# Building a helical minibinder against an archaeal DUF385 protein

## The target and its site

The target is a DUF385 domain-containing protein from a Nitrososphaerota archaeon; the sequence used here may be one domain of it. The binder is a 91-residue helical minibinder, altered in successive trials. No binder described here has been made or tested: the structures and the effects on binding are all computed predictions.

Target sequence: MINPFQFLHINSTGWKSGKQHQIEIWFVQSNERYYIMSELRKQAHWVQNIIHNPRVSFTVNHTTFTGTARIIDQDKEPEVTAGISKLMSTKYGWNEGLIVELKSY

Starting binder sequence: QLSPRLQAKKDEIAERLYDFLKERGIEVEAAPKLDKAHQAEYDAIFAEFRKEVEEEMESLSDDEQDNLRNRLPLLRVQVPVEYAAKKAAAQ

The site on the target combines a strand, H21 to I25, with helix residues H45, W46 and Y92 and loop residues I2, P4, F5, F7, W26, E39, L40, A44, G93 and W94. It is rich in aromatic and other nonpolar side chains, but it also offers two histidines, two acids (E24 and E39) and exposed backbone groups. A binder therefore has both greasy and polar features to match.

The starting binder had no dependable predicted placement on this site, so its contacts could not be read. Each mutant below was compared with the best design so far, and replaced it only if predicted to bind better.

## Helix 3 meets the strand and W26

The first mutant carried D62→E, in the binder's helix 3. With no reliable pose, nothing could be said about what D62 touched. The change left predicted binding essentially where it was, and the starting design was kept. E62 had no trustworthy placement either. Both residues are acidic, which may be why so little changed.

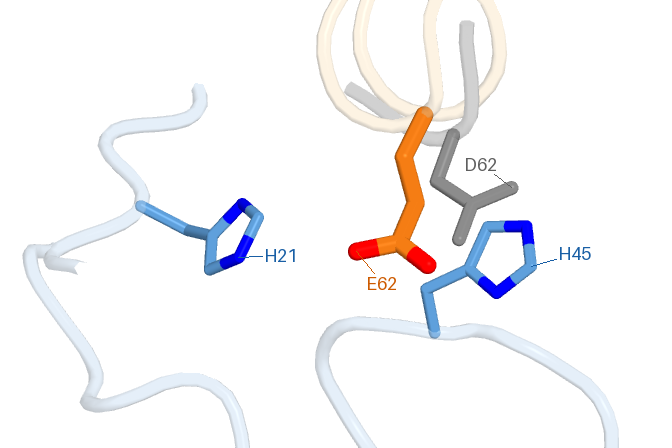
Close-up of D62→E with the target's H21 and H45; the old side chain is gray, the new one orange and the target's residues blue. Here and below, any dashes link polar atoms that lie close in one sampled model; the text counts only contacts that most of the models share.

Next came P73→L, further along helix 3. P73 also lacked a dependable placement. This mutant was predicted to improve binding, and it became the best design so far. L73 now sat against the target's W26, E39 and W94. Leucine probably suits this spot because its nonpolar side chain can cover the two tryptophans; proline, in addition, fits poorly within a helix.

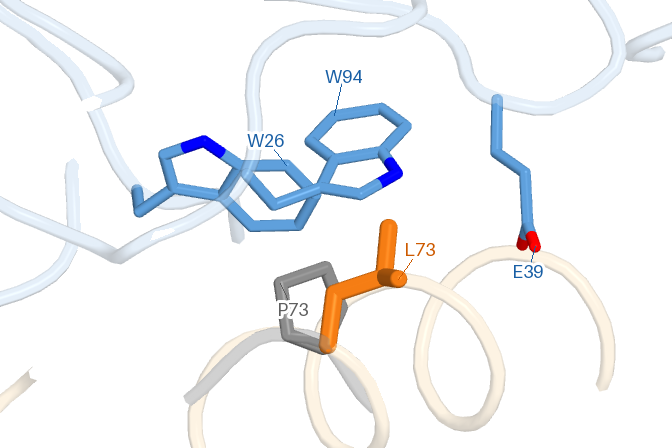
Close-up of P73→L with the target's W26, E39 and W94.

With L73 in place, the following mutant tested N70→F. N70's side chain hydrogen-bonded to the backbone of the target's E24 and touched I25. The modelled interaction got stronger, and F70 was carried forward. The phenylalanine lay against F7, E24, I25 and W26. Nearby, the binder's Q65, D66 and N67 gained hydrogen bonds to H45, H21 and the backbone of Q22, while D63 lost one to H21. The likely gain is an aromatic ring among mostly nonpolar neighbors.

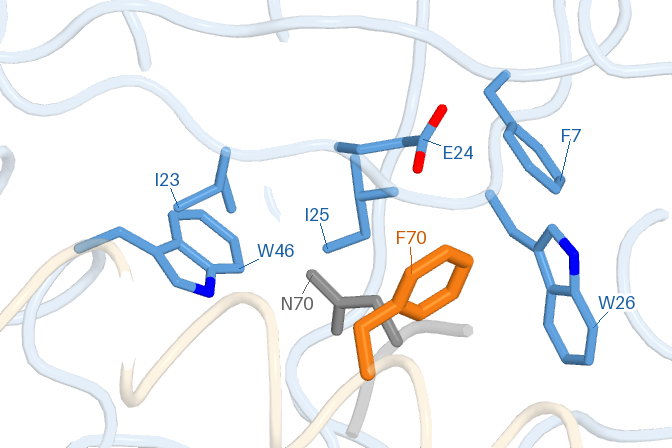
Close-up of N70→F with the target's F7, I23, E24, I25, W26 and W46.

The same position was then changed again, F70→R, replacing the ring that touched F7, E24, I25 and W26. Predicted binding was severely impaired, so F70 stayed. The model no longer placed the binder dependably, leaving no contacts to read for R70. A charged side chain is probably a poor match for this largely nonpolar pocket, despite the nearby acid E24.

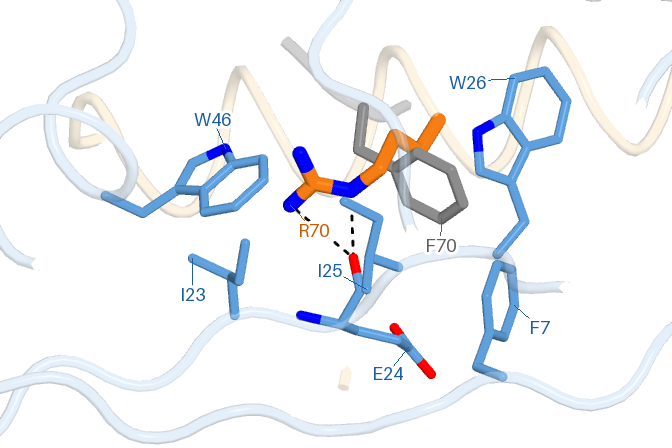
Close-up of F70→R with the target's F7, I23, E24, I25, W26 and W46.

A triple mutant followed: A47→E + F70→N + L73→P. A47, in helix 2, had no steady contact with the target; F70 held its four contacts, and L73 touched W26 and W94. The modelled interaction became far weaker, and none of the changes was kept. No dependable pose remained. Two nonpolar contact residues were lost at once, which may explain the drop, but the trial cannot divide the blame among the three changes.

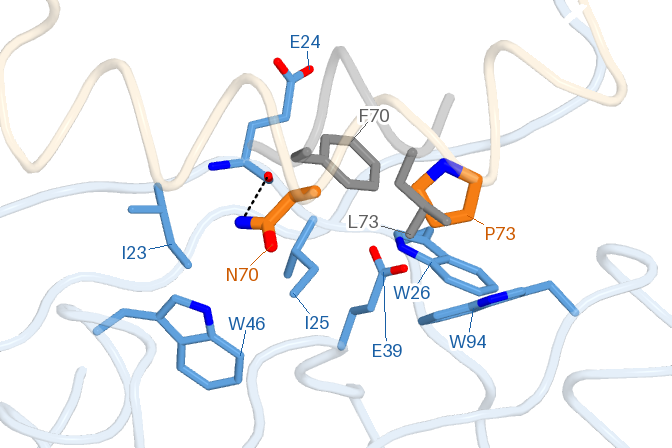
Close-up of F70→N + L73→P with the target's I23, E24, I25, W26, E39, W46 and W94.

## Position 66 and the histidine corner

D66→E was tried next in helix 3. D66 hydrogen-bonded to the target's H21 and to the backbone of H45 and W46, and it also lay against I23, H45 and W46. The mutant was predicted to bind far worse, and D66 was retained. E66 had no reliable placement. Since both residues carry a negative charge, the longer side chain of glutamate is the likelier problem.

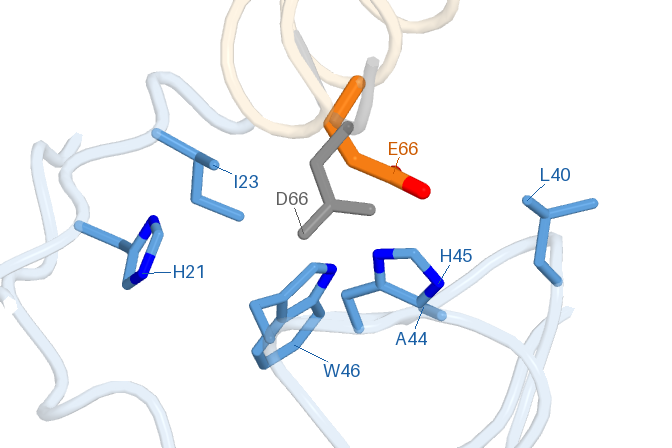
Close-up of D66→E with the target's H21, I23, L40, A44, H45 and W46.

Attention returned to position 70 with F70→Y, which keeps the ring and adds a hydroxyl. F70 still touched F7, E24, I25 and W26. The change greatly weakened the modelled interaction, and the best design so far was unaltered. Again the binder lost its dependable pose. The added polar group may be unwelcome among nonpolar neighbors.

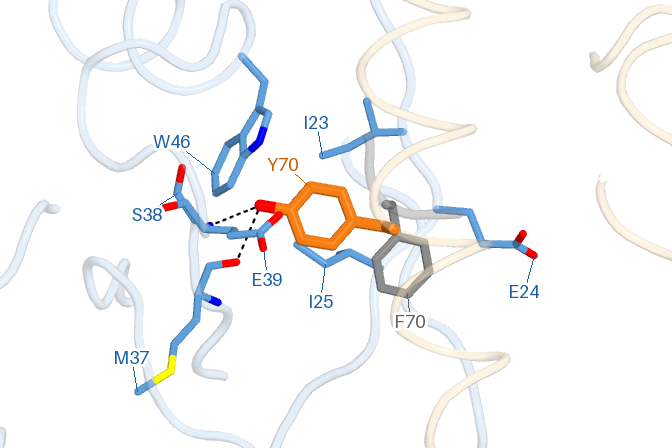
Close-up of F70→Y with the target's I23, E24, I25, M37, S38, E39 and W46.

## Position 74 and the neighboring helix 2

L74→M was made one residue after L73. L74 touched the target's F7 and W26. The mutant was predicted to improve binding, and M74 was carried forward. Methionine met the same two residues, so its own contacts do not explain the gain. Elsewhere, the binder's R50 formed a salt bridge with E39, a pairing of opposite charges that may have contributed.

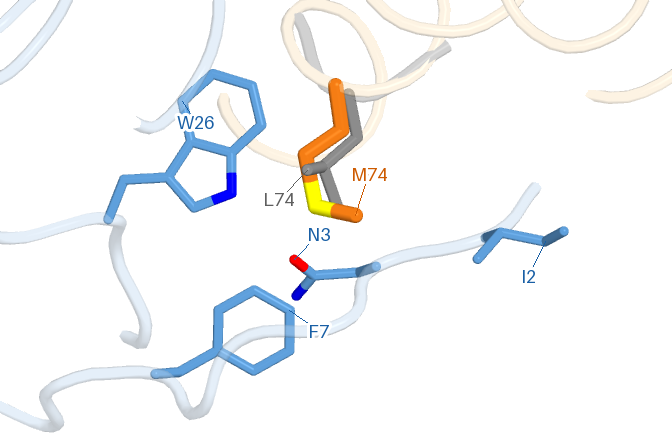
Close-up of L74→M with the target's I2, N3, F7 and W26.

In helix 2, the next mutant carried M57→I. M57 had no steady contact with the target. Predicted binding was effectively unchanged, so M57 remained. I57 made no steady contact either, consistent with a position that has little direct say in the interface.

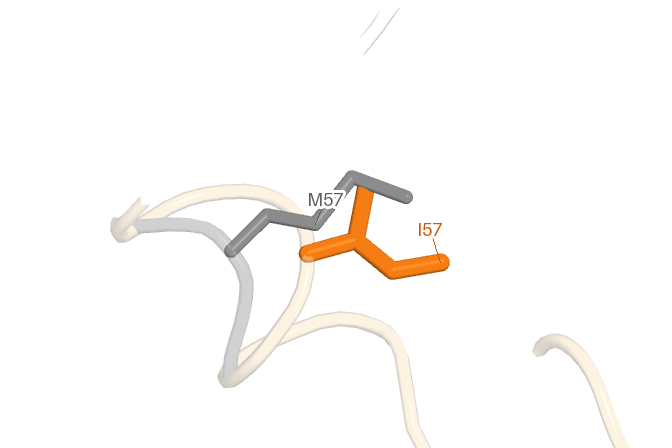
Close-up of M57→I, where no target residue is near enough to be drawn.

## Polar positions on helix 3

Q65→T altered a residue that hydrogen-bonded to the target's H45. The modelled interaction was neither clearly stronger nor clearly weaker, and Q65 was kept. T65 still touched H45 but lost the hydrogen bond. The binder's R76 gained a salt bridge with E96, while L73 lost its contact with W26; these shifts may roughly have balanced.

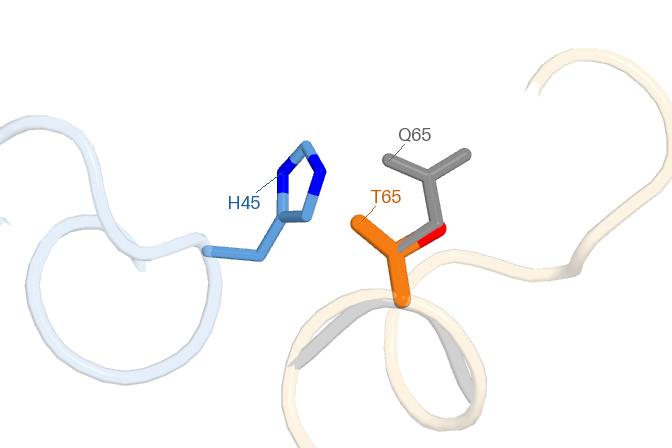
Close-up of Q65→T with the target's H45.

The next mutant tested N67→W. N67's side chain hydrogen-bonded to the backbone of the target's Q22 and E24 and rested against I23. The substitution was predicted to impair binding badly, and it was dropped. W67 had no dependable placement. Tryptophan is much larger than asparagine and lacks its amide, so it probably could not take over the same role.

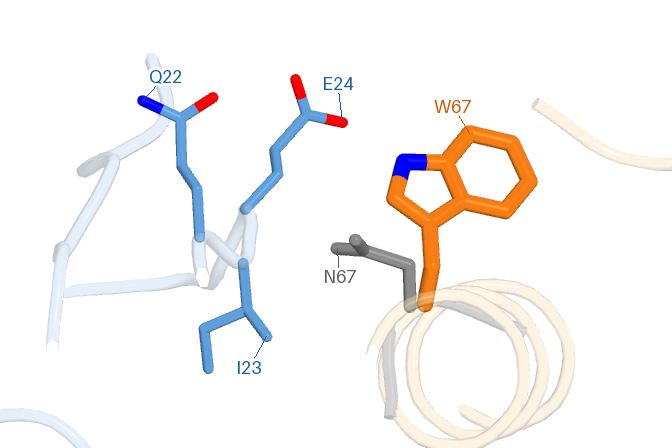
Close-up of N67→W with the target's Q22, I23 and E24.

A combined mutant then brought N67→Y + F70→Y + E82→Q. N67 made the contacts just described, F70 sat against F7, E24, I25 and W26, and E82 in helix 4 only grazed M1. The modelled interaction got much weaker, and all three changes were left behind. No reliable pose survived. F70→Y had already done comparable harm alone, so it could account for the result; the effects of the other two remain unknown.

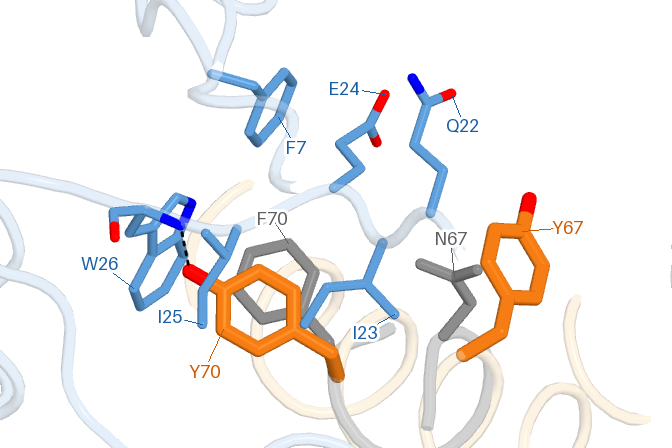
Close-up of N67→Y + F70→Y with the target's F7, Q22, I23, E24, I25 and W26.

## Position 62 and the binder's outlying residues

D62→E was repeated, now with a readable pose. D62 lay against the target's H45. Predicted binding held steady, and D62 stayed in the best design so far. E62 touched the same histidine. Similar size and equal charge probably make the two acids interchangeable here.

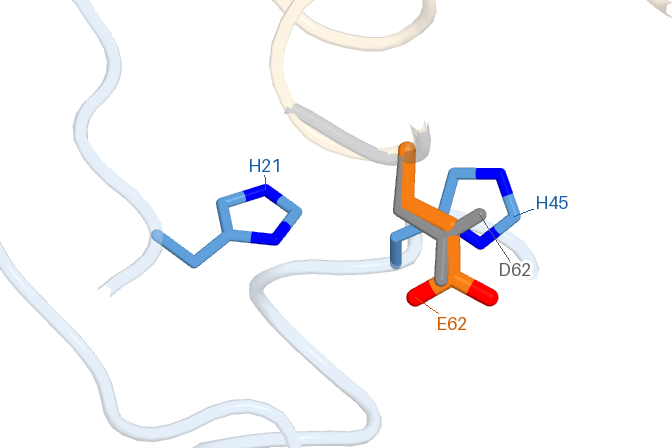
Close-up of D62→E, tested again on the improved binder, with the target's H21 and H45.

The following mutant joined E29→G + D62→E + E82→L. E29, in a loop, had no steady contact; D62 touched H45; E82 only brushed M1. The combination was predicted to strengthen binding, and all three changes were carried forward. E62 kept its contact with H45, while G29 and L82 made no steady ones, and the R50 salt bridge with E39 disappeared. The contacts do not explain the gain. D62→E had made no difference alone, which points toward the other two changes or the combination without settling the matter.

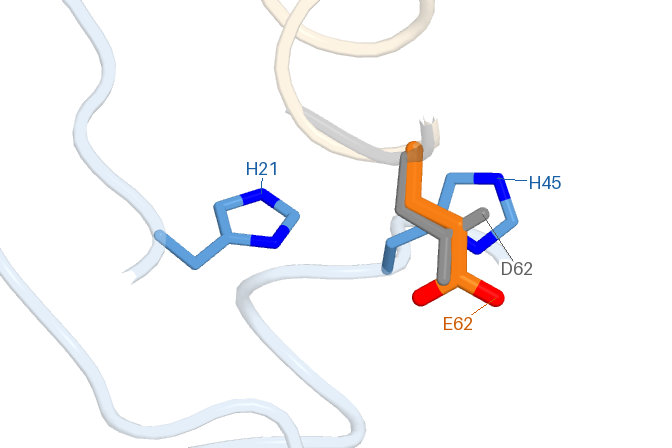
Close-up of D62→E, from the mutant also carrying E29→G + E82→L, with the target's H21 and H45.

D66→E was then tried on this new background. D66 still hydrogen-bonded to H21 and to the backbone of H45 and W46, and touched I23, H45 and W46. The modelled interaction again fell sharply, and D66 was kept. This time the pose could be read: E66 retained its links to H45 and W46 but lost H21 and I23. The binder's D63 gained a hydrogen bond to H21, while Q65, L73 and V77 lost contacts with H45, E39 and W94. The extra length of glutamate remains the simplest explanation.

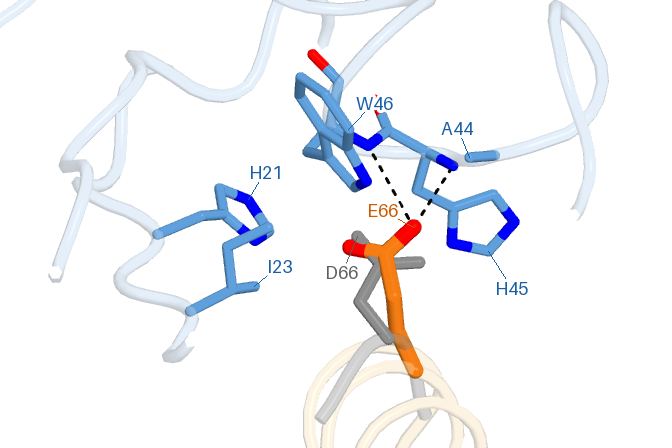
Close-up of D66→E on the later background, with the target's H21, I23, A44, H45 and W46.

Another triple mutant combined E62→D + F70→L + L73→V. E62 touched H45; F70 touched F7, E24, I25 and W26; L73 touched W26, E39 and W94. Together the changes were predicted to impair binding severely, and none was kept. D62 gained a hydrogen bond to H45, but L70 reached only I23 and I25, and V73 only E39 and W94. Contacts from Q65 to H45, D66 to I23 and V77 to W94 were also lost. Smaller nonpolar side chains may have covered W26 too poorly, though the trial does not separate position 70 from 73.

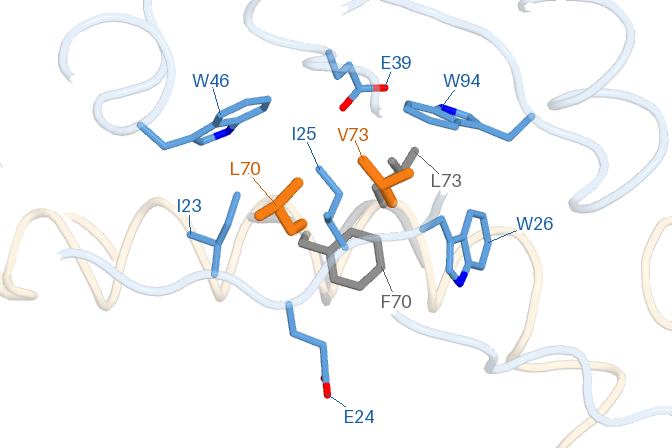
Close-up of F70→L + L73→V with the target's I23, E24, I25, W26, E39, W46 and W94.

## Helices 1 and 2, away from the main face

In helix 1, the next mutant carried F20→K. F20 had no steady contact with the target. The change was predicted to improve binding, and K20 joined the best design so far. K20 did not touch the target either. However, the binder's K10 formed a salt bridge with E24, R50 regained its salt bridge with E39, and Q78 met I2. The new charge pairs may help, but the contacts do not show how position 20 would bring them about.

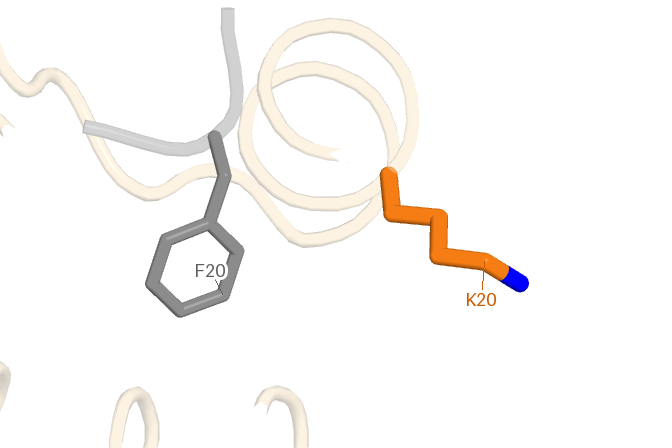
Close-up of F20→K, with the old binder laid onto the new pose and no target residue near enough to be drawn.

The last mutant tested E58→D in helix 2. E58 made no steady contact with the target. Predicted binding stayed level, and E58 was retained. D58 made no steady contact either, in keeping with a conservative swap away from the interface.

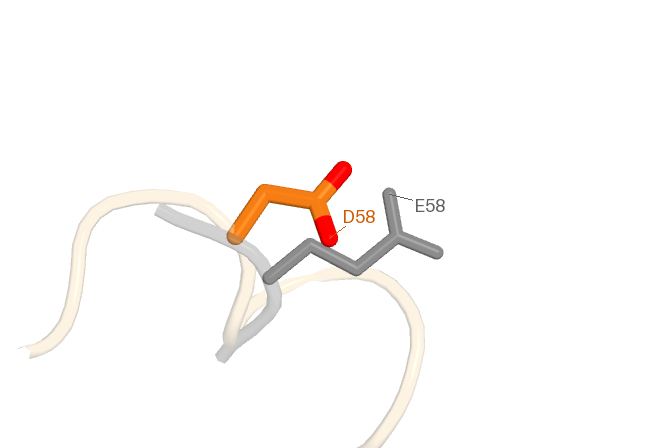
Close-up of E58→D, where no target residue is near enough to be drawn.

The overall best was therefore the mutant that added F20→K to the earlier accepted changes. It is predicted to bind far better than the starting design, with a confidently modelled interface.

Final binder sequence: QLSPRLQAKKDEIAERLYDKLKERGIEVGAAPKLDKAHQAEYDAIFAEFRKEVEEEMESLSEDEQDNLRFRLLMLRVQVPVLYAAKKAAAQ

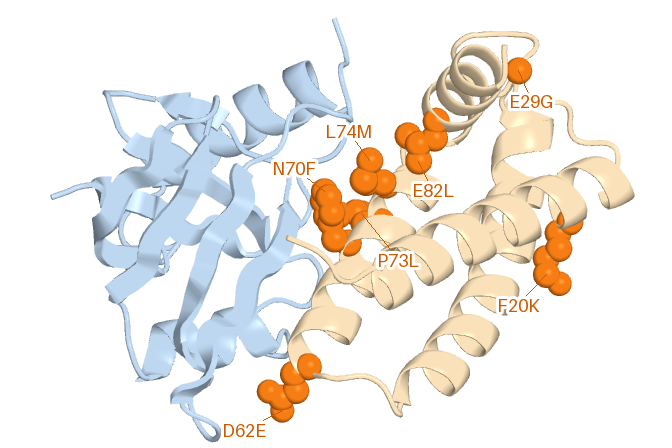
The whole final complex, with the target pale blue, the binder pale orange and the side chains that differ from the start shown as orange spheres.

## What this target wants from a binder

The predictions favor a binder that lays helix 3 across the strand and W26, with nonpolar and polar residues each in their place. Position 70 is the most thoroughly tested: phenylalanine is preferred, and both arginine and tyrosine were predicted to do great harm on their own. Asparagine was weaker than phenylalanine there. Leucine also appeared in a much weaker mutant, but only alongside other changes.

Beside it, leucine at 73 is favored over the original proline, and methionine at 74 over leucine. Valine at 73 is doubtful, having been tried only in combination. In the final model, these residues and V77 cover W26, with 73 and 77 also meeting W94.

The polar positions look more exacting than their chemistry might suggest. Aspartate at 66 is strongly favored over glutamate, a result seen on two backgrounds, so charge alone is not enough. Asparagine at 67 suits the strand's backbone, and tryptophan there is best avoided. Positions 65 and 62 are more forgiving: glutamine or threonine serves at the first, and either acid at the second.

Around this core, the final model pairs K10 with E24, and R50 and R76 with E39. Basic residues facing those acids are thus a reasonable feature to keep, although none of the three was itself varied. Q78, V81, L82 and A85 meet the loop residues around I2, P4 and F5, and of these only 82 was changed, always in company.

Away from the interface, lysine at 20 is favored over phenylalanine for reasons the contacts leave open, and the conservative changes tried at 57 and 58 made no difference. For further designs, the predictions favor protecting F70, D66 and N67 first, and testing combined changes singly before assigning credit or blame.